# Side-chain swaps in an antibody Fv against a Mut7-C domain protein

The target was a bacterial ubiquitin Mut7-C domain-containing protein.

Target sequence: MKLTVKCFATLMPLTPPGGSLEFHGTDVCDLLRQLSIPESEARIIFVNGIGVEKDALLHDGDRVGIFPPVGGG

Starting Fv, numbered sequentially along each chain: VH: EVQLVESGGGLVQPGGSLRLSCAASGFTSDVYITHWVRQAPGQGLEWVAYIILKAGLKSYADSVKGRFTISADTSKNTAYLQMNSLRAEDTAVYYCARIDFGGPDIDEWLAMRYWGQGTLVTVSS VL: DIQMTQSPSSLSASVGDRVTITCRASQSIGNELAWYQQKPGKAPKLLIYSASTLQSGVPSRFSGSRSGTDFTLTISSLQPEDFATYYCQQVDDYTFPATFGQGTKVEIK

All structures and effects described here were computed from predicted models of the interface, not measured.

## 1. Heavy D30E, I106V and L110R

The first mutant combined heavy D30E, I106V and L110R, and predicted affinity fell sharply relative to the starting design, which remained the reference. Heavy Asp30 had hydrogen-bonded to the backbone of target Gly49 and Gly51 and rested against Ile50. In CDR-H3, Ile106 had touched target Thr4, and Leu110 target Lys6. Arginine near that lysine may have been repelled, but the mutant had no reliable pose in which to check.

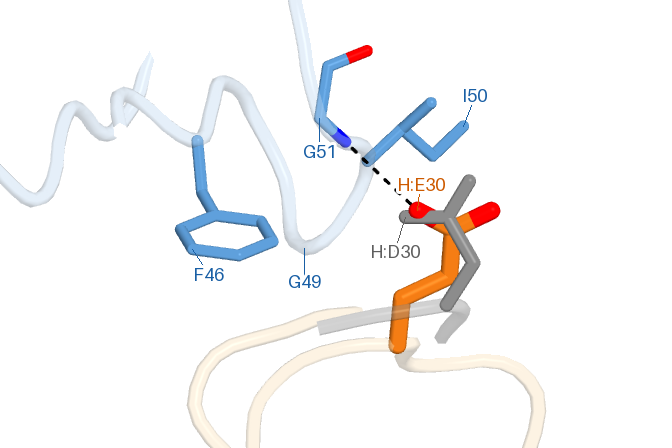
Heavy D30E beside target Phe46, Gly49, Ile50 and Gly51, with the old side chain gray, the new one orange and target residues blue. In every panel, a dashed line is a polar contact in that particular model; only those that persist from model to model count as bonds in the text.

## 2. Heavy G103N and I106L, light D93Y

Heavy G103N and I106L with light D93Y weakened the modelled interaction. The backbone of heavy Gly103 had hydrogen-bonded to target Arg63, which asparagine only grazed. Light Tyr93 lost the aspartate's hold on target Ala9 and Met12, while heavy Leu106 kept the Thr4 contact. The missing hydrogen bonds may have contributed, although no swap was isolated.

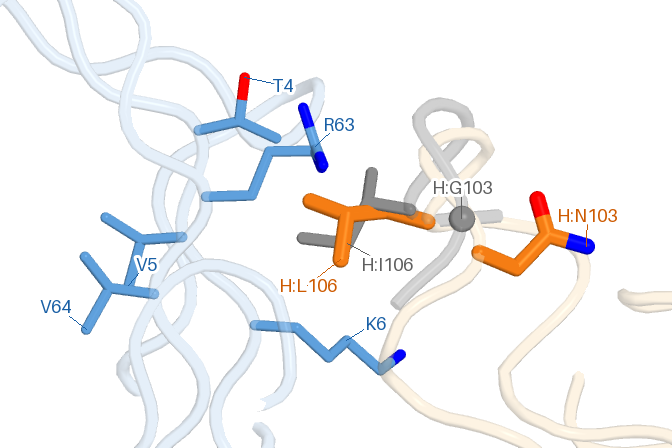
Heavy I106L and G103N near target Thr4, Lys6 and Arg63.

## 3. Heavy D30L, light D93M

A large predicted loss followed heavy D30L and light D93M. Both swaps replaced an aspartate that bonded to target backbone, at Gly49 and Gly51 for the heavy chain and Ala9 for the light. No dependable pose emerged. Both mutants lacking heavy Asp30 had now behaved this way, suggesting that its short, polar side chain suited the glycine-rich target loop.

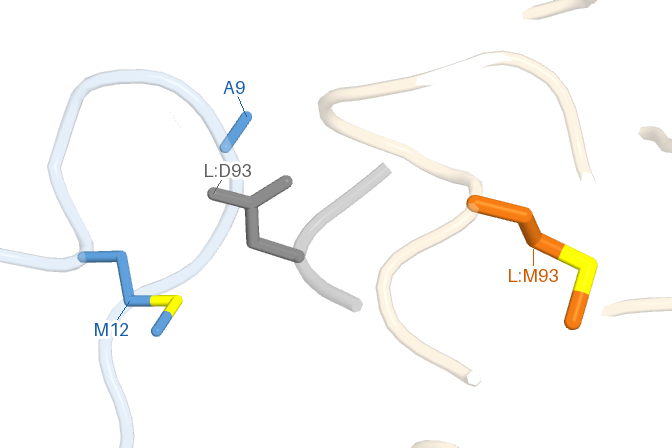
Light D93M near target Ala9 and Met12, with the mutant laid onto the earlier design's pose.

## 4. Heavy L57F and P104A, light T95I

With heavy L57F, heavy P104A and light T95I, predicted affinity was essentially unchanged, and the swaps were not kept. Heavy Leu57 in CDR-H2 had touched target Val70, and the larger phenylalanine also reached Arg43, Ile44 and Pro69. Light Ile95 settled against target Ala9, and heavy Ala104 stayed as peripheral as the proline. The broader contact brought no net benefit.

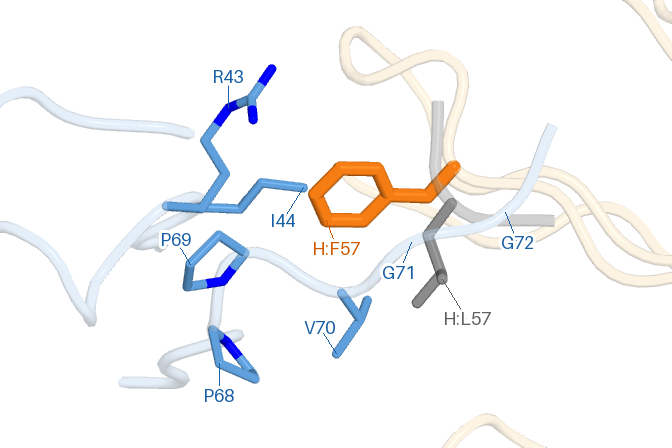
Heavy L57F beside target Arg43, Ile44, Pro69 and Val70.

## 5. Heavy A55D and F101V

Predicted affinity decreased with heavy A55D and F101V. Heavy Asp55 kept the contact with target Ile44 and added a salt bridge to Arg43. Heavy Phe101, however, had lain against target Phe8, Phe46 and Phe67 and made a backbone bond to Gly49, whereas valine retained only Phe46. Losing the ring from this aromatic patch probably outweighed the new charge pair.

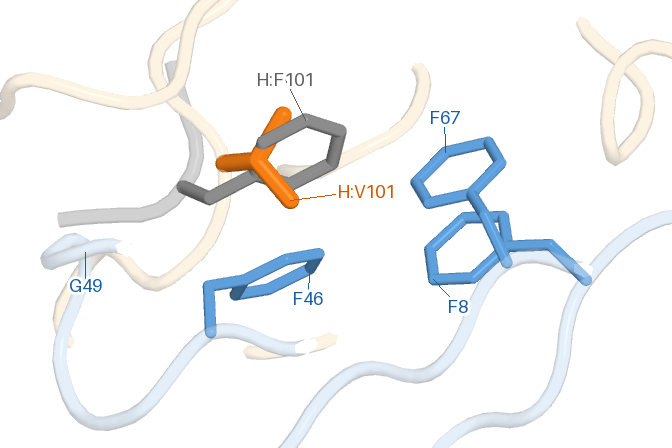
Heavy F101V with target Phe8, Phe46, Gly49 and Phe67.

## 6. Heavy S29L and I52R

The modelled interaction became much weaker with heavy S29L and I52R. Heavy Ser29 had sat against target Gly49, and heavy Ile52 against target Phe67. Leucine may have crowded the loop, or arginine may have brought charge onto a nonpolar surface, but the pose was too uncertain to tell.

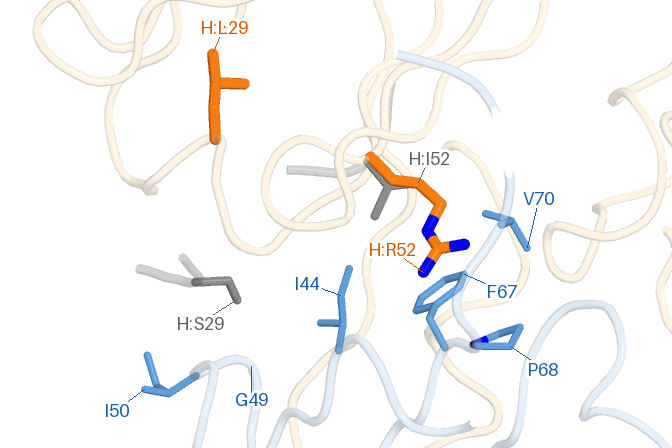
Heavy I52R and S29L near target Gly49 and Phe67, with the mutant laid onto the earlier design's pose.

## 7. Heavy A55Y and I106W, light D93W

Heavy A55Y, heavy I106W and light D93W gave neither a predicted gain nor a loss. Heavy Trp106 spread from target Thr4 to Lys6, Arg63 and Val64, and heavy Tyr55 added contacts with target Phe46 and Arg43. Meanwhile, light Trp93 found no stable partner, heavy Ile52 left target Phe67, and heavy Asp30 lost its bond to Gly49. The added bulk seemed to trade old contacts for new ones, and the reference stood.

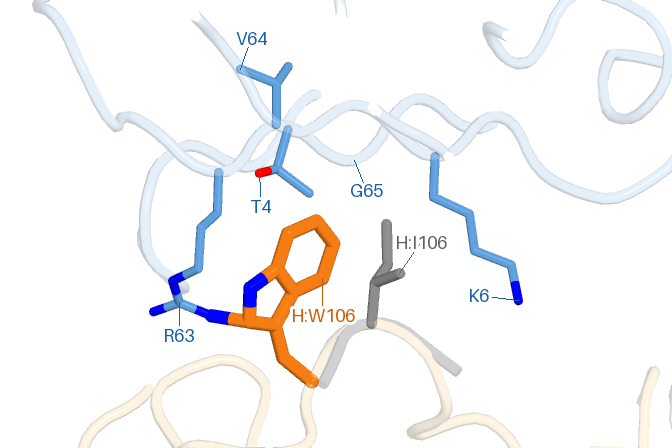
Heavy I106W against target Thr4, Lys6, Arg63 and Val64, with the old binder laid onto the new pose.

## 8. Heavy I52F and L53P

Heavy I52F and L53P increased predicted affinity, and this mutant became the reference. Like the isoleucine, heavy Phe52 met target Phe67, now as one aromatic ring against another. Position 53 made no lasting contact before or after, so proline may have acted by shaping CDR-H2. Heavy Lys54 took over target Ile44 from Ala55, and heavy Ser29 bonded to the Gly49 backbone, though light Asp93 lost its bond to Ala9. Either swap could have produced the gain.

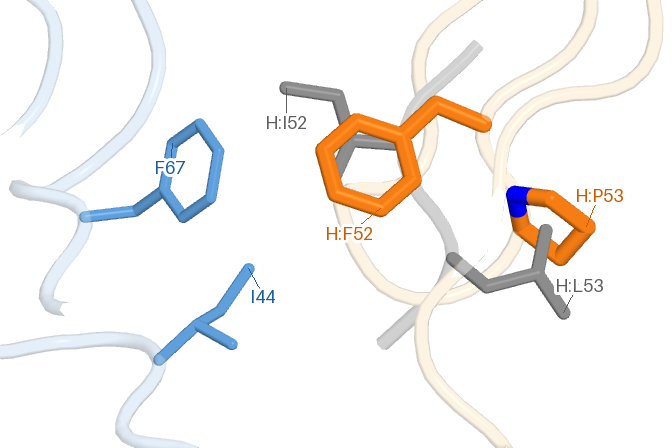
Heavy I52F and L53P near target Ile44 and Phe67.

## 9. Heavy V31F and P104Y, light Y94L

Heavy V31F and P104Y with light Y94L produced a steep fall in predicted affinity. Heavy Phe31 touched more of the target than valine had, including Ile44, Ile50 and Gly51, but lost the backbone bond to Gly49. Heavy Asp30 lost its own Gly49 bond, and heavy Phe101 left target Phe67. Light Leu94 contacted target Phe67 in place of Ala9, while heavy Tyr104 only brushed Arg63. A plausible reading is that the ring at 31 pushed CDR-H1 out of register.

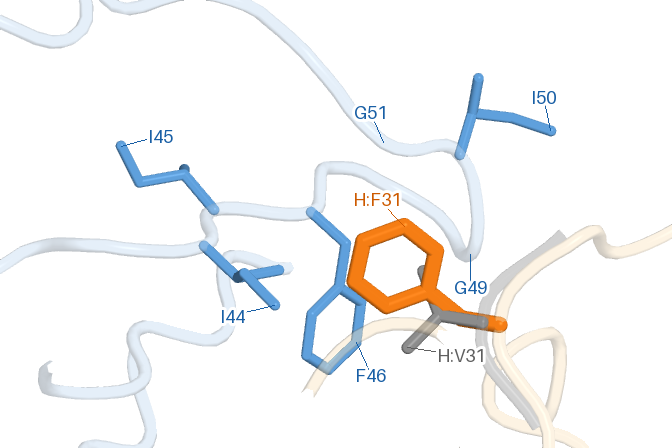
Heavy V31F among target Ile44, Phe46, Gly49, Ile50 and Gly51.

## 10. Heavy F101M and P104F

The pairing of heavy F101M and P104F gave a predicted loss. Heavy Met101 held target Phe8 and Phe46 but not Phe67, and heavy Phe104 made firmer contact with target Arg63 than proline had. A flexible hydrophobic chain was apparently a poor substitute for the ring at 101, although the second swap may have shared the cost.

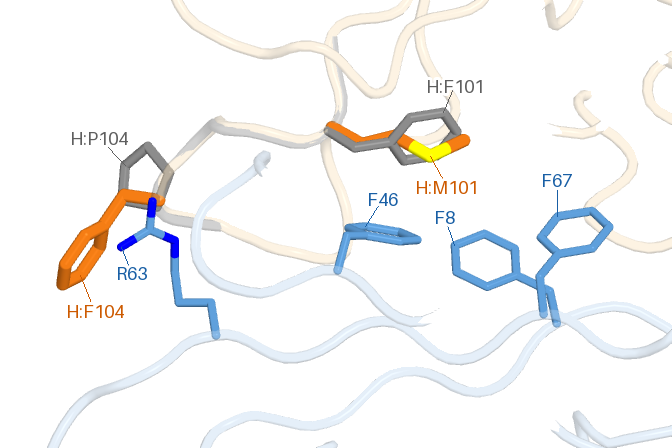
Heavy F101M and P104F with target Phe8, Phe46, Arg63 and Phe67.

## 11. Heavy K54Q, A55Y and P104D

Predicted affinity held steady with heavy K54Q, A55Y and P104D, leaving the reference in place. Heavy Tyr55 covered target Arg43, Ile44, Phe67, Pro68 and Val70, far more than alanine had, and bonded to the Pro68 backbone. Heavy Asp104 formed a salt bridge with target Arg63, while Gln54 largely gave up the lysine's contact with Ile44. The contacts did not explain the lack of a gain.

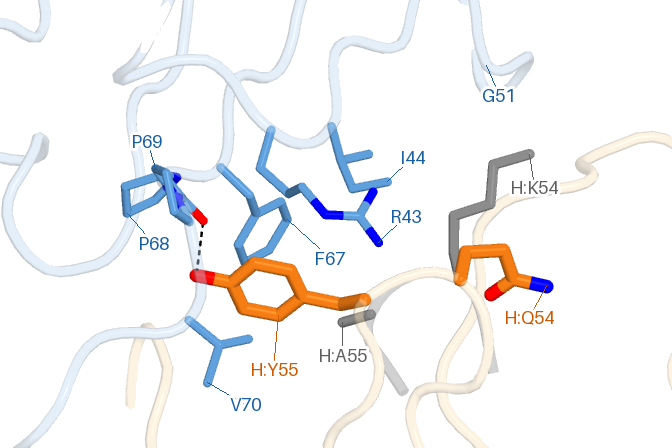
Heavy A55Y and K54Q near target Arg43, Ile44, Phe67, Pro68 and Val70.

## 12. Heavy W109D, light F96E

Heavy W109D together with light F96E made the modelled interaction weaker. Heavy Trp109 had spanned target Lys6, Phe8, Phe46, Arg63 and Val64, and light Phe96 had met target Phe67. Neither acidic replacement kept a stable contact, and heavy Val31 and Ile106 also lost contacts. Despite the nearby lysine and arginine, this surface appeared to favor nonpolar cover over complementary charge.

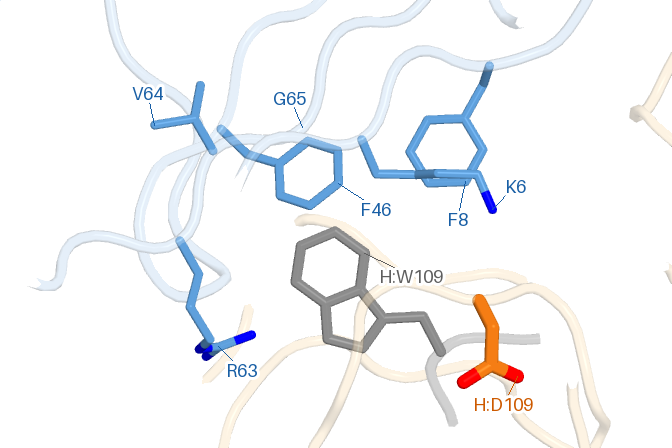
Heavy W109D facing target Lys6, Phe8, Phe46, Arg63 and Val64.

## 13. Heavy I99T, light T95P

Predicted affinity rose with heavy I99T and light T95P, and both were carried into the new reference. Neither position had a persistent target contact before or after, and the only addition was heavy Trp109 reaching target Gly65. The contacts thus explained little, and the swaps may have acted indirectly on the shapes of CDR-H3 and CDR-L3.

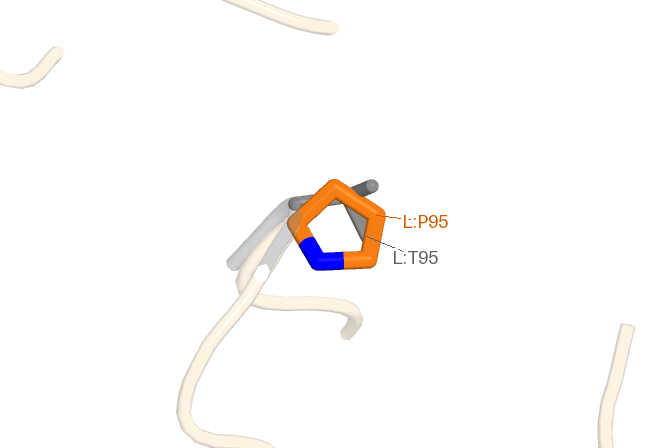
Light T95P, with no target residue close enough to be drawn.

## 14. Heavy K58T, light Y94V

The modelled interaction was about as strong after heavy K58T and light Y94V, which were not retained. Heavy position 58 had no steady target contact in either form. Light Tyr94 had touched target Ala9, Phe67 and Val70, and valine kept only Phe67, suggesting that the tyrosine's wider reach was dispensable here.

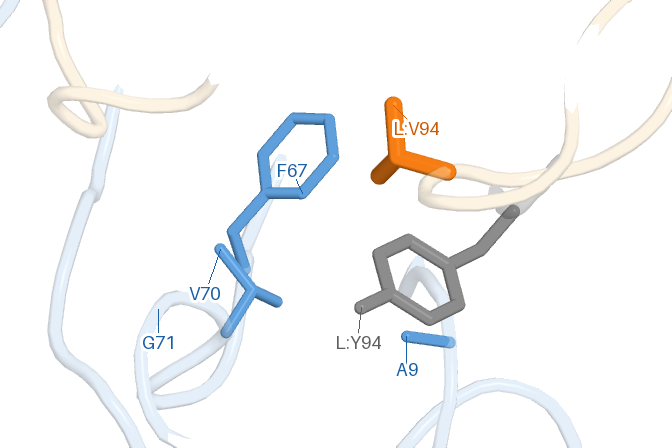
Light Y94V near target Ala9, Phe67 and Val70.

## 15. Heavy S29H, light D93E

Heavy S29H and light D93E lowered predicted affinity. Heavy His29 still touched target Gly49 but lacked the serine's hydrogen bond to its backbone. Light Glu93 reached further than aspartate, forming a salt bridge with target Lys6 and contacting Met12. The lost bond may have mattered more, consistent with the poor showing of the earlier mutant carrying heavy Leu29.

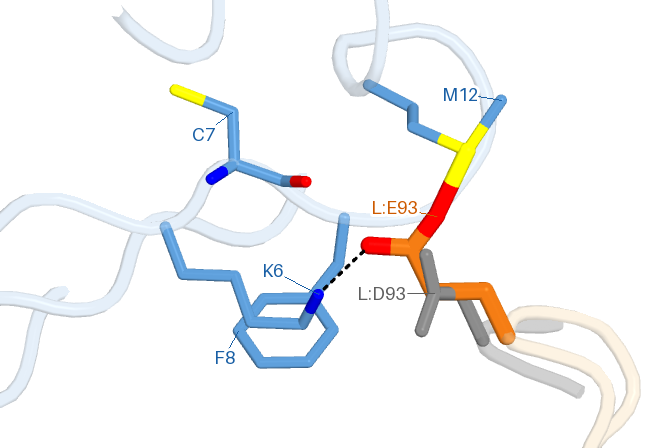
Light D93E beside target Lys6, Phe8 and Met12.

## 16. Heavy T28I and F101L

A predicted loss accompanied heavy T28I and F101L. Heavy position 28 only skimmed target Ile50 with either side chain. In the reference, heavy Phe101 touched target Phe8 and Phe46, whereas leucine touched Phe46 and Phe67. Valine, methionine and leucine at 101 had all now appeared in mutants predicted to be weaker, pointing to a need for the aromatic ring, although each came with another swap.

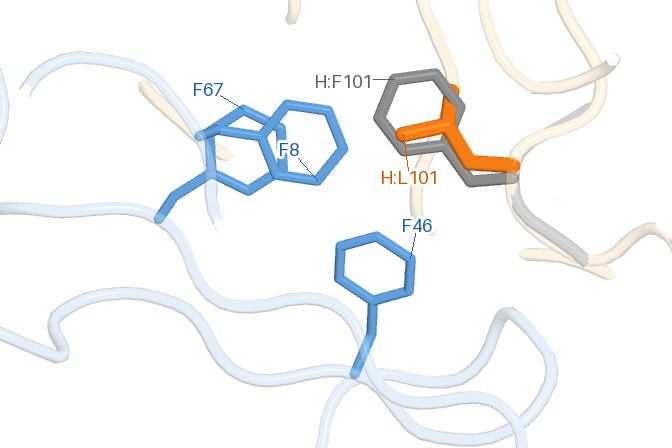
Heavy F101L with target Phe8, Phe46 and Phe67.

## 17. Heavy A55L, light E32Y and V91Y

Heavy A55L with light E32Y and V91Y strengthened the modelled interaction, and the mutant became the reference. Heavy Ala55 had hardly reached target Ile44, but leucine nestled against Ile44, Phe67 and Val70. Light Tyr32 only grazed target Lys6, and light Tyr91 made no stable contact. Filling the hydrophobic patch was the most visible explanation, but tyrosine at 55 had also covered it without a gain, so the light-chain swaps may have contributed.

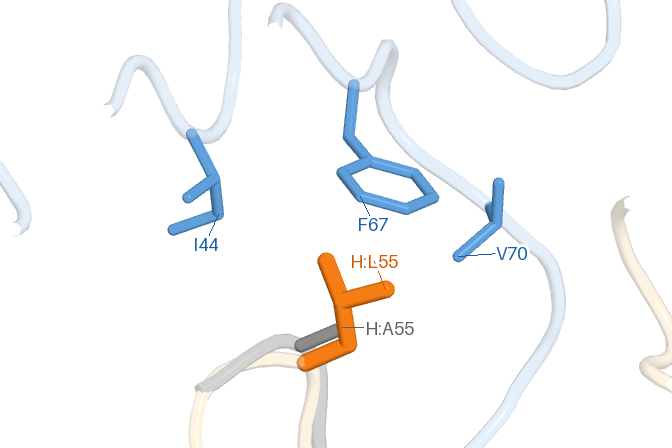
Heavy A55L against target Ile44, Phe67 and Val70.

## What the predictions favored

The last reference was the best design overall, with a confidently modelled interface and a large predicted gain over the start. It carried heavy I52F, L53P, A55L and I99T, and light E32Y, V91Y and T95P.

Final sequence: VH: EVQLVESGGGLVQPGGSLRLSCAASGFTSDVYITHWVRQAPGQGLEWVAYIFPKLGLKSYADSVKGRFTISADTSKNTAYLQMNSLRAEDTAVYYCARTDFGGPDIDEWLAMRYWGQGTLVTVSS VL: DIQMTQSPSSLSASVGDRVTITCRASQSIGNYLAWYQQKPGKAPKLLIYSASTLQSGVPSRFSGSRSGTDFTLTISSLQPEDFATYYCQQYDDYPFPATFGQGTKVEIK

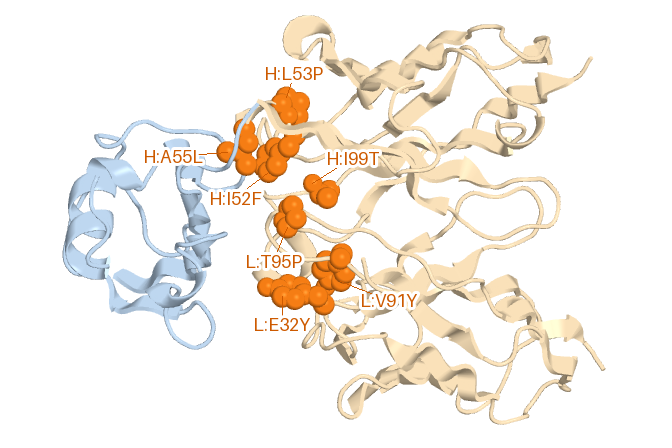
The final complex, with the target pale blue, the binder pale orange and side chains that differ from the start as orange spheres.

Because swaps always came in groups, preferences at single positions remain inferences. The predictions chiefly favored aromatic cover for target Phe8, Phe46 and Phe67, supplied by heavy Phe101, Trp109 and Phe52 and light Phe96. Beside this core, target Ile44 and Val70 suited nonpolar side chains such as heavy Leu55 and Leu57. Prolines at heavy 53 and light 95 accompanied predicted gains without steady target contact.

The polar part of the interface rested on backbone hydrogen bonds. The target loop from Gly49 to Gly51 favored compact residues, namely heavy Ser29, Asp30 and Val31, and target Arg63 bonded to the backbone of heavy Gly102 and Gly103.

The predictions argued against enlarging heavy positions 29 to 31, removing the ring at heavy 101, or putting charge on the aromatic patch. Mutants with new salt bridges to target Lys6, Arg43 or Arg63 brought no predicted gain, and extra contact area was a poor trade when it disturbed the backbone bonds to Gly49.